Engineer: The target is a MoaD/ThiS family protein from Neisseria.

Target sequence: MITILYFGVLKQQLNTEREEINWSGGTGSELLALLNSRGGEWAQYLNTQYIFRLVINKKISSWNDIIPDNAEVGFLPPVTGG

Starting nanobody, numbered sequentially: DVQLQESGGGLVQAGGSLRLSCAASGSVSNFDLIGWWRQAPGKEREFVARILKSGRIALADSVKGRFTISIDSAENTLALQMNRLKPEDTAVYYCFAFEGGSYWGQGTQVTVSS

In silico complex, binder last:
Amino acid sequence: MITILYFGVLKQQLNTEREEINWSGGTGSELLALLNSRGGEWAQYLNTQYIFRLVINKKISSWNDIIPDNAEVGFLPPVTGG
Amino acid sequence: DVQLQESGGGLVQAGGSLRLSCAASGSVSNFDLIGWWRQAPGKEREFVARILKSGRIALADSVKGRFTISIDSAENTLALQMNRLKPEDTAVYYCFAFEGGSYWGQGTQVTVSS
């Protein structure tokens, strides 16, 4: 079981600030892929990893890092200077 | 951009078998996820089966024991072997892949007659 936190505009776009899912291991990329496979808002607003930062247990992480069981995972949308 | 093309759909009698294929323009072994979804008339698209890059496979409960998902590295295709087909399996079957972004095929129709 892992907890997913949606930050910034993602919370509004997905109408979800957090959720728990069953998880038996895998990378951040694999998690993002599973979320996209839901369709709807997830496929619309999480459609590419290249505009988000991945946070695992409050540490900015690489998309190829393994998400352990019971982890807290965050998606940070891009920050713009303007 | 990844391009996905499904094939192998058709009309089959209940109890029969079909094998779907999904050809990809990129290497199928490099996708973080590749799999099959289906959409029946008047219903939302639903999960059928997928393979993660790690090799982990999942199938929907409704197809476990009847469907098998696999990757053919030599042909660079994803396959779905569908056995003991039922009329409720009638749907458009879509190939889906994720590698930095999500990609969908155009779908192939599977019709199972009673």

Analyst: Every structure and effect on binding described here comes from computation, not experiment.

Engineer: Does p.Leu52Phe, in CDR2, make the binder stickier?

Analyst: Yes, it is predicted to be stickier, and it becomes the incumbent. Leucine rests against target Glu30, while phenylalanine also reaches target Trp23. The larger aromatic surface probably covers this patch better.

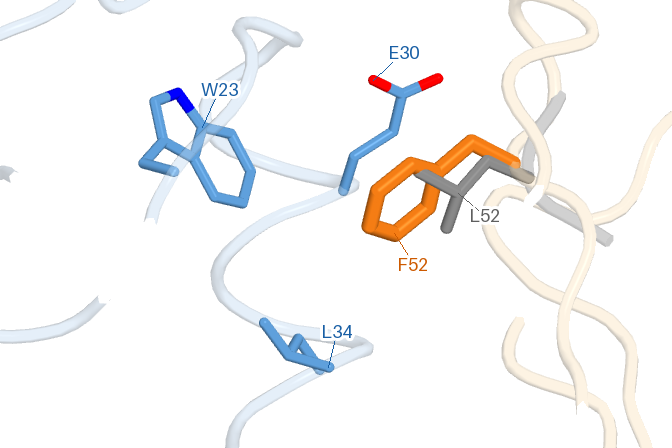
The p.Leu52Phe site, with the old side chain gray, the new one orange, and target Trp23, Glu30 and Leu34 blue. Throughout, dashed lines are the polar contacts of just the one model drawn; only those that persist from model to model count as bonds in the text.

Engineer: Should p.Leu33Asp, in CDR1, bind worse than the incumbent?

Analyst: Yes, far worse by prediction. Leucine lies against Ala33 and Leu34 on the target's helix, and with aspartate the binder cannot be placed reliably. Burying a charge on that nonpolar patch is probably costly.

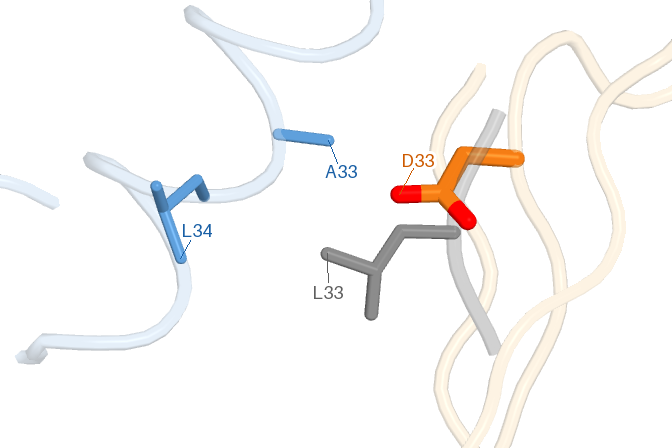
Mutation p.Leu33Asp beside target Ala33 and Leu34.

Engineer: Does p.Gly100Glu, in CDR3, give the target a stronger partner?

Analyst: No, an equivalent one is predicted, so glycine stays. Its backbone hydrogen bond to target Thr48 gives way to packing and a hydrogen bond with target Tyr50. Binder Ser54 gains a hydrogen bond to target Glu30, but binder Phe96 and Ser102 lose contact with target Asn36. These changes may cancel out.

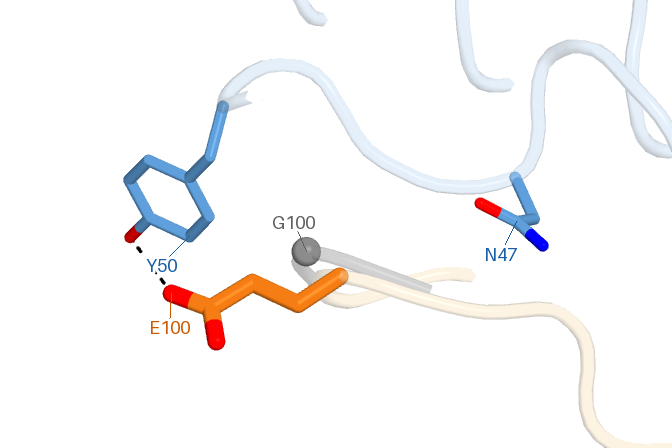
Mutation p.Gly100Glu with target Asn47 and Tyr50.

Engineer: Does p.Leu33Val make this a weaker binder?

Analyst: Yes, it is expected to be much weaker, and no dependable binding arrangement emerges. Valine is nonpolar but shorter and branched nearer the backbone, so it may not reach target Ala33 and Leu34 as leucine does.

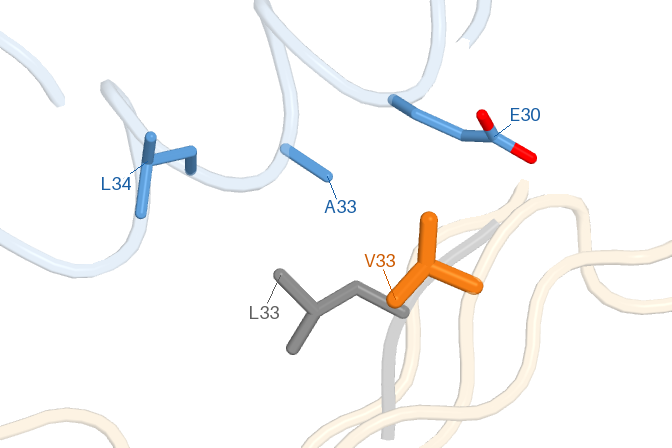
Mutation p.Leu33Val with target Glu30, Ala33 and Leu34.

Engineer: Imagine the incumbent with only p.Phe96Trp, in CDR3. How would its affinity compare?

Analyst: Predicted affinity is far lower. Phenylalanine sits against target Asn36 and Ser37, whereas tryptophan leaves the binder's placement uncertain. Its double ring may be too bulky for this part of the helix.

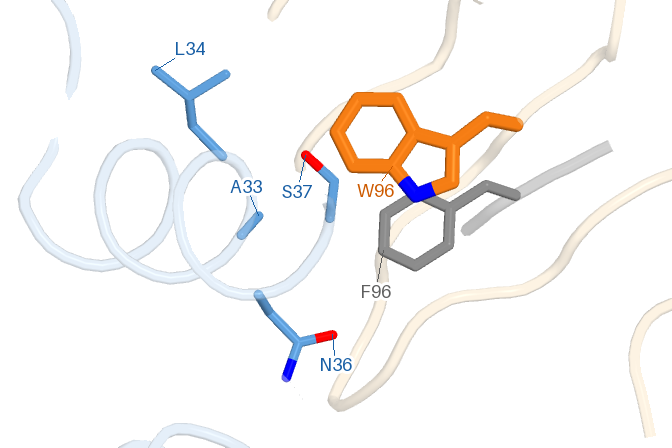
Mutation p.Phe96Trp with target Ala33, Leu34, Asn36 and Ser37.

Engineer: Does p.Arg50Asn, in CDR2, make the binder stickier?

Analyst: No, less sticky in the prediction. Arginine lies against target Leu34, while asparagine makes no consistent target contact. Losing arginine's reach or its charged tip could be responsible.

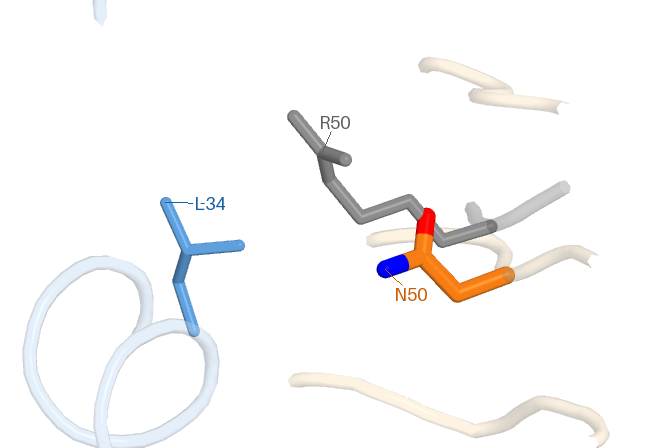
Mutation p.Arg50Asn with target Leu34.

Engineer: Should the design with p.Arg56Gly, also in CDR2, bind worse?

Analyst: No, it is predicted to bind better, and it becomes the incumbent. Arginine's hydrogen bond to the target's Ser24 backbone goes, and glycine has no stable contact of its own. However, binder Phe52 gains target Gly26, and binder Ser54 adds a hydrogen bond to target Glu30. Binder Arg50, Phe96 and Gly100 lose contacts with target Leu34, Asn36 and Thr48, respectively. A small, flexible residue may let CDR2 settle well enough to outweigh those losses.

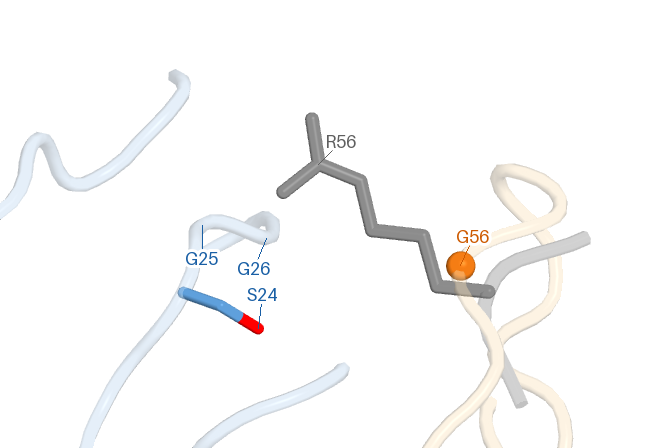
Mutation p.Arg56Gly with target Ser24, Gly25 and Gly26.

Engineer: Does p.Ala58Asp, in CDR2, give the target a stronger partner?

Analyst: Yes, a stronger one is predicted, and the mutation is carried forward. Alanine has no lasting contact, whereas aspartate hydrogen-bonds to target Ser24, plausibly anchoring CDR2 to that loop. Binder Phe52 trades target Gly26 for Ser24 and Gly25, and binder Arg50 regains target Leu34, although binder Lys53 loses its backbone hydrogen bond to target Glu30.

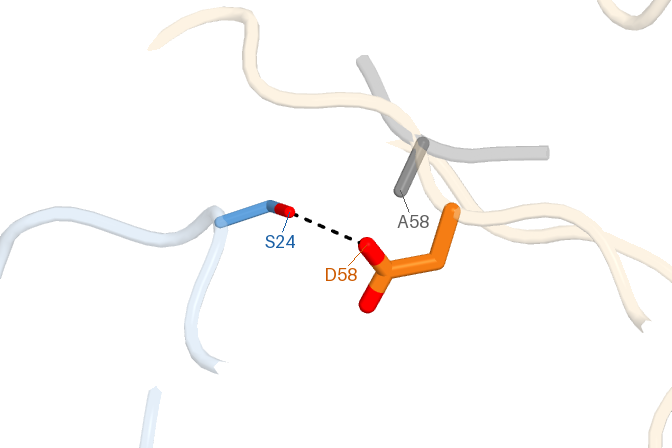
Mutation p.Ala58Asp with target Ser24.

Engineer: Does p.Phe98Thr, in CDR3, weaken binding?

Analyst: Yes, computed binding is far weaker. Phenylalanine covers target Ala33 and Asn36, and the threonine design has no reliable bound structure. A small polar side chain probably cannot replace the ring's broad face.

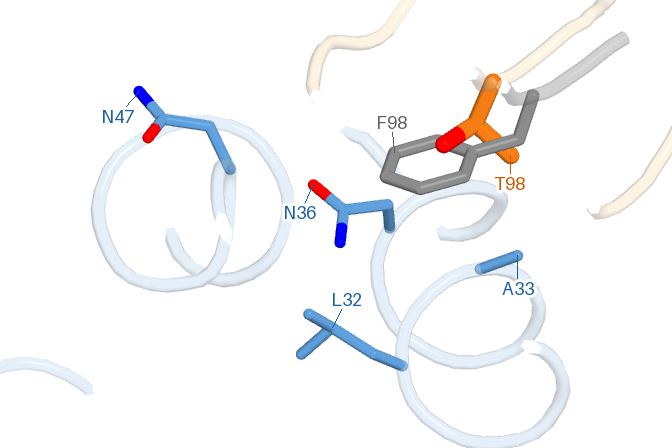
Mutation p.Phe98Thr with target Leu32, Ala33, Asn36 and Asn47.

Engineer: Imagine p.Phe98Tyr instead. How would affinity compare?

Analyst: Predicted affinity is roughly unchanged, so the incumbent stays. Tyrosine preserves the packing against target Ala33 and Asn36 and adds a hydrogen bond to the target's Asn47 backbone. The ring seems to matter most, and the new bond may only repay the cost of taking the hydroxyl out of water.

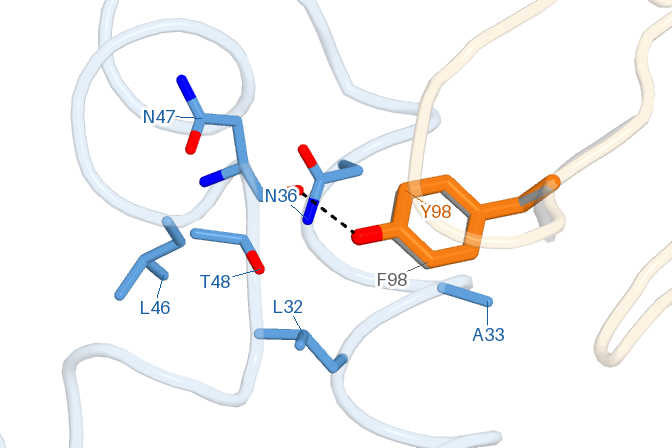
Mutation p.Phe98Tyr with target Leu32, Ala33, Asn36, Leu46, Asn47 and Thr48.

Engineer: Does p.Gly56Leu make the binder stickier?

Analyst: No, it is modelled as much less sticky. Leucine presses against target Ser24, which glycine only grazes, and binder Lys53 recovers its backbone bond to target Glu30. But binder Phe52 loses target Ser24, Gly25 and Leu34. As with arginine, bulk here may keep the loop from seating well.

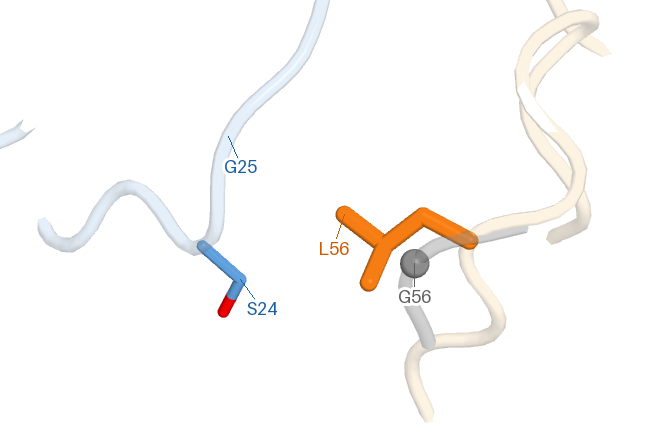
Mutation p.Gly56Leu with target Ser24 and Gly25.

Engineer: Should p.Gly101Arg, in CDR3, bind worse than the incumbent?

Analyst: Yes, far worse by prediction. Glycine makes no regular contact, and arginine merely brushes target Asn47. Binder Lys53 regains its backbone bond to target Glu30, while binder Phe52 loses target Trp23, Ser24 and Gly25. The whole binder may shift, though the local contacts do not explain why.

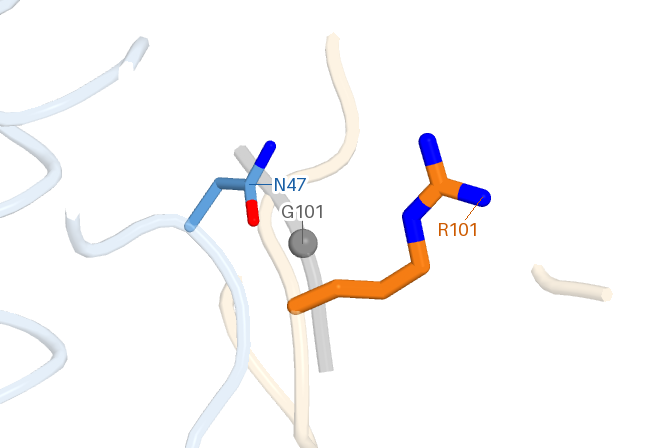
Mutation p.Gly101Arg with target Asn47.

Engineer: Does p.Gly100Leu give the target a stronger partner?

Analyst: No, an equivalent one is expected, and it is not kept. Glycine has no persistent contact in this incumbent, while leucine leans on target Tyr50. As with glutamate, reaching that tyrosine seems to bring no net benefit.

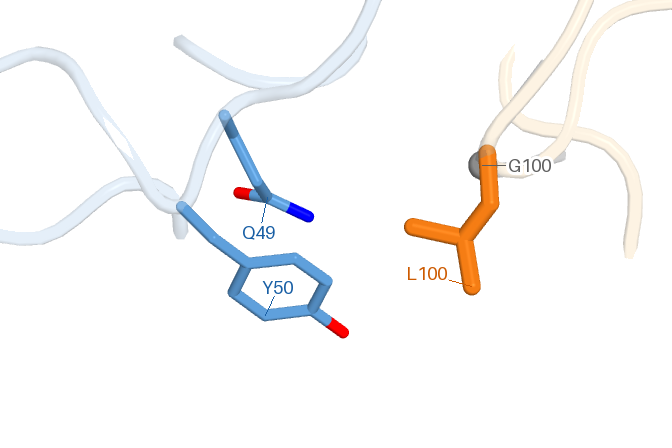
Mutation p.Gly100Leu with target Gln49 and Tyr50.

Engineer: Does p.Phe98Gln make this a weaker binder?

Analyst: Yes, much weaker in the prediction. Without the ring against target Ala33 and Asn36, the complex cannot be modelled with confidence. Glutamine is longer than threonine, so the likely need is a flat aromatic surface rather than reach alone.

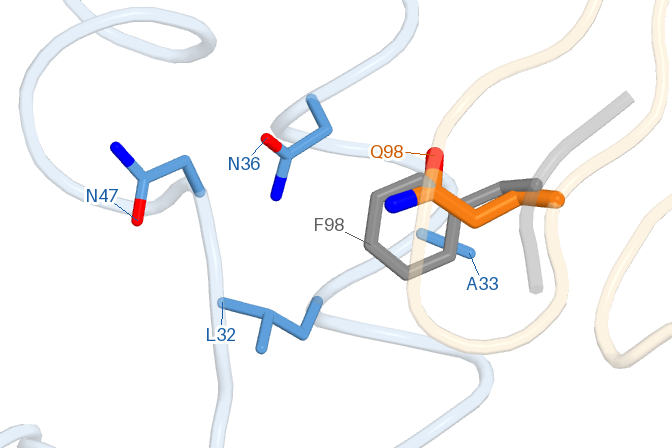
Mutation p.Phe98Gln with target Leu32, Ala33, Asn36 and Asn47.

Engineer: Imagine a design differing from the incumbent only by p.Arg50Tyr. How would its affinity compare?

Analyst: Computed affinity is far lower. Like arginine, tyrosine touches target Leu34, but binder Phe52 loses target Ser24, Gly25 and Leu34 and gains only Gly26. Binder Lys53 recovers its backbone bond to target Glu30. The new ring may unsettle the packing of CDR2.

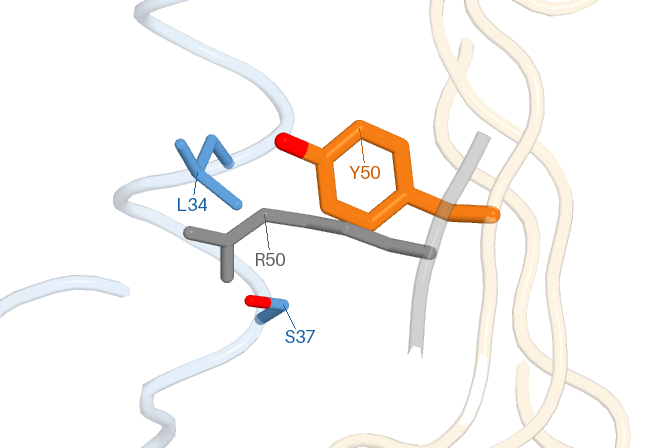
Mutation p.Arg50Tyr with target Leu34 and Ser37.

Engineer: Does p.Arg50Lys make the binder stickier?

Analyst: No, it is predicted to be far less sticky. Lysine keeps the positive charge and the contact with target Leu34, and binder Lys53 again bonds to target Glu30, yet binder Phe52 loses the same contacts. Taken with asparagine and tyrosine, this suggests that arginine's flat guanidinium group helps organize CDR2.

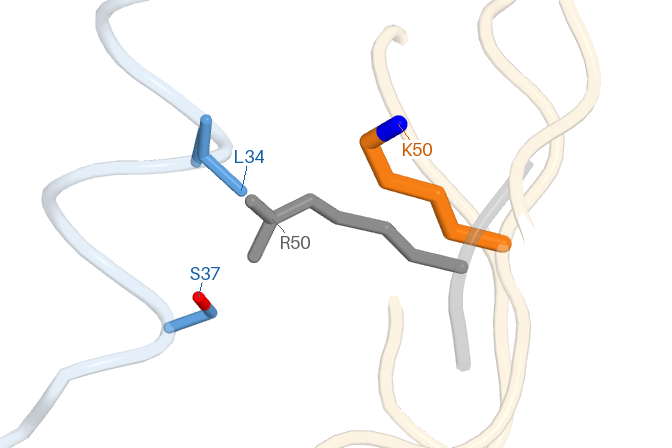
Mutation p.Arg50Lys with target Leu34 and Ser37.

Engineer: Should p.Phe52Ile bind worse than the incumbent?

Analyst: Yes, it is expected to bind far worse. Phenylalanine spans target Trp23, Ser24, Gly25, Glu30 and Leu34, while isoleucine keeps only Glu30. Binder Ser54 also loses its hydrogen bond to the target's Gly26 backbone, and binder Asp32 comes close to the like-charged target Glu30. Neither isoleucine nor leucine appears able to bridge loop and helix as the ring does.

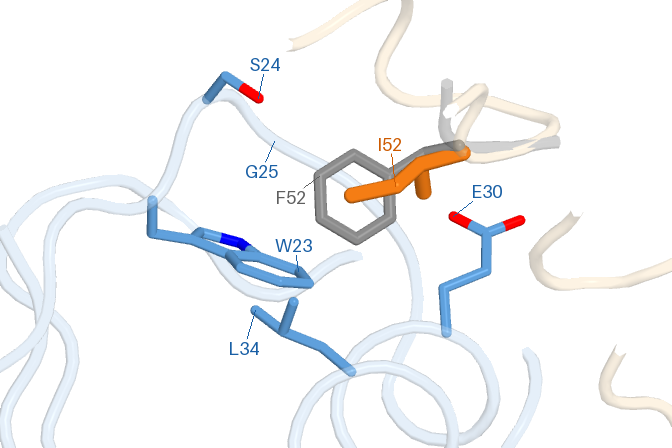
Mutation p.Phe52Ile with target Trp23, Ser24, Gly25, Glu30 and Leu34.

Engineer: Does p.Leu33Trp weaken binding?

Analyst: Yes, predicted binding is far weaker. Leucine's fit against target Ala33 and Leu34 gives way to an uncertain placement, perhaps through crowding. Since aspartate and valine also fare badly, this spot seems to select for shape as well as nonpolar character.

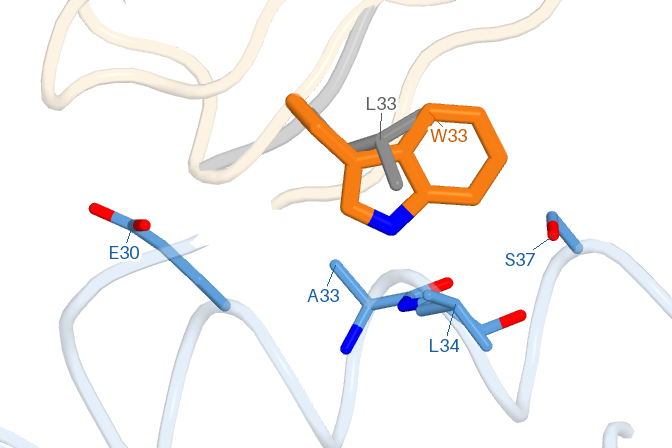
Mutation p.Leu33Trp laid onto the incumbent's pose, with target Glu30, Ala33, Leu34 and Ser37.

Engineer: Which design is best overall?

Analyst: The one carrying p.Leu52Phe/p.Arg56Gly/p.Ala58Asp. It is predicted to bind far better than the starting nanobody, and its interface is modelled with confidence.

Final sequence: DVQLQESGGGLVQAGGSLRLSCAASGSVSNFDLIGWWRQAPGKEREFVARIFKSGGIDLADSVKGRFTISIDSAENTLALQMNRLKPEDTAVYYCFAFEGGSYWGQGTQVTVSS

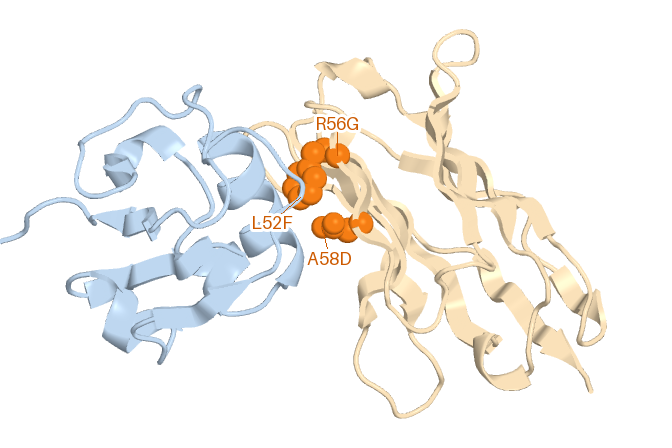
The whole final complex, with the target pale blue, the binder pale orange, and side chains that differ from the start as orange spheres.

Engineer: What does this target want from a binder?

Analyst: The predictions favor a binder that holds both the target's Trp23 to Gly26 loop and its helical surface from Ser29 to Ser37. In the binder's CDR2, that means aromatic Phe52 bridging the two, with arginine at 50, glycine at 56, and aspartate at 58 to hydrogen-bond with target Ser24. Along the helix, they favor binder Leu33, Phe96, and phenylalanine or tyrosine at 98. Binder Asp32, Trp37, Lys53 and Ser54 also make contacts, but alternatives there are untested.

They disfavor changing the size or polarity of binder Leu33, enlarging Phe96, removing the ring at 52 or 98, replacing Arg50 even with lysine, and putting bulk at 56 or arginine at 101. Binder position 100 accepts glutamate or leucine without gain. A new contact alone does not ensure better predicted binding, especially when Phe52 loses its hold on the target's loop.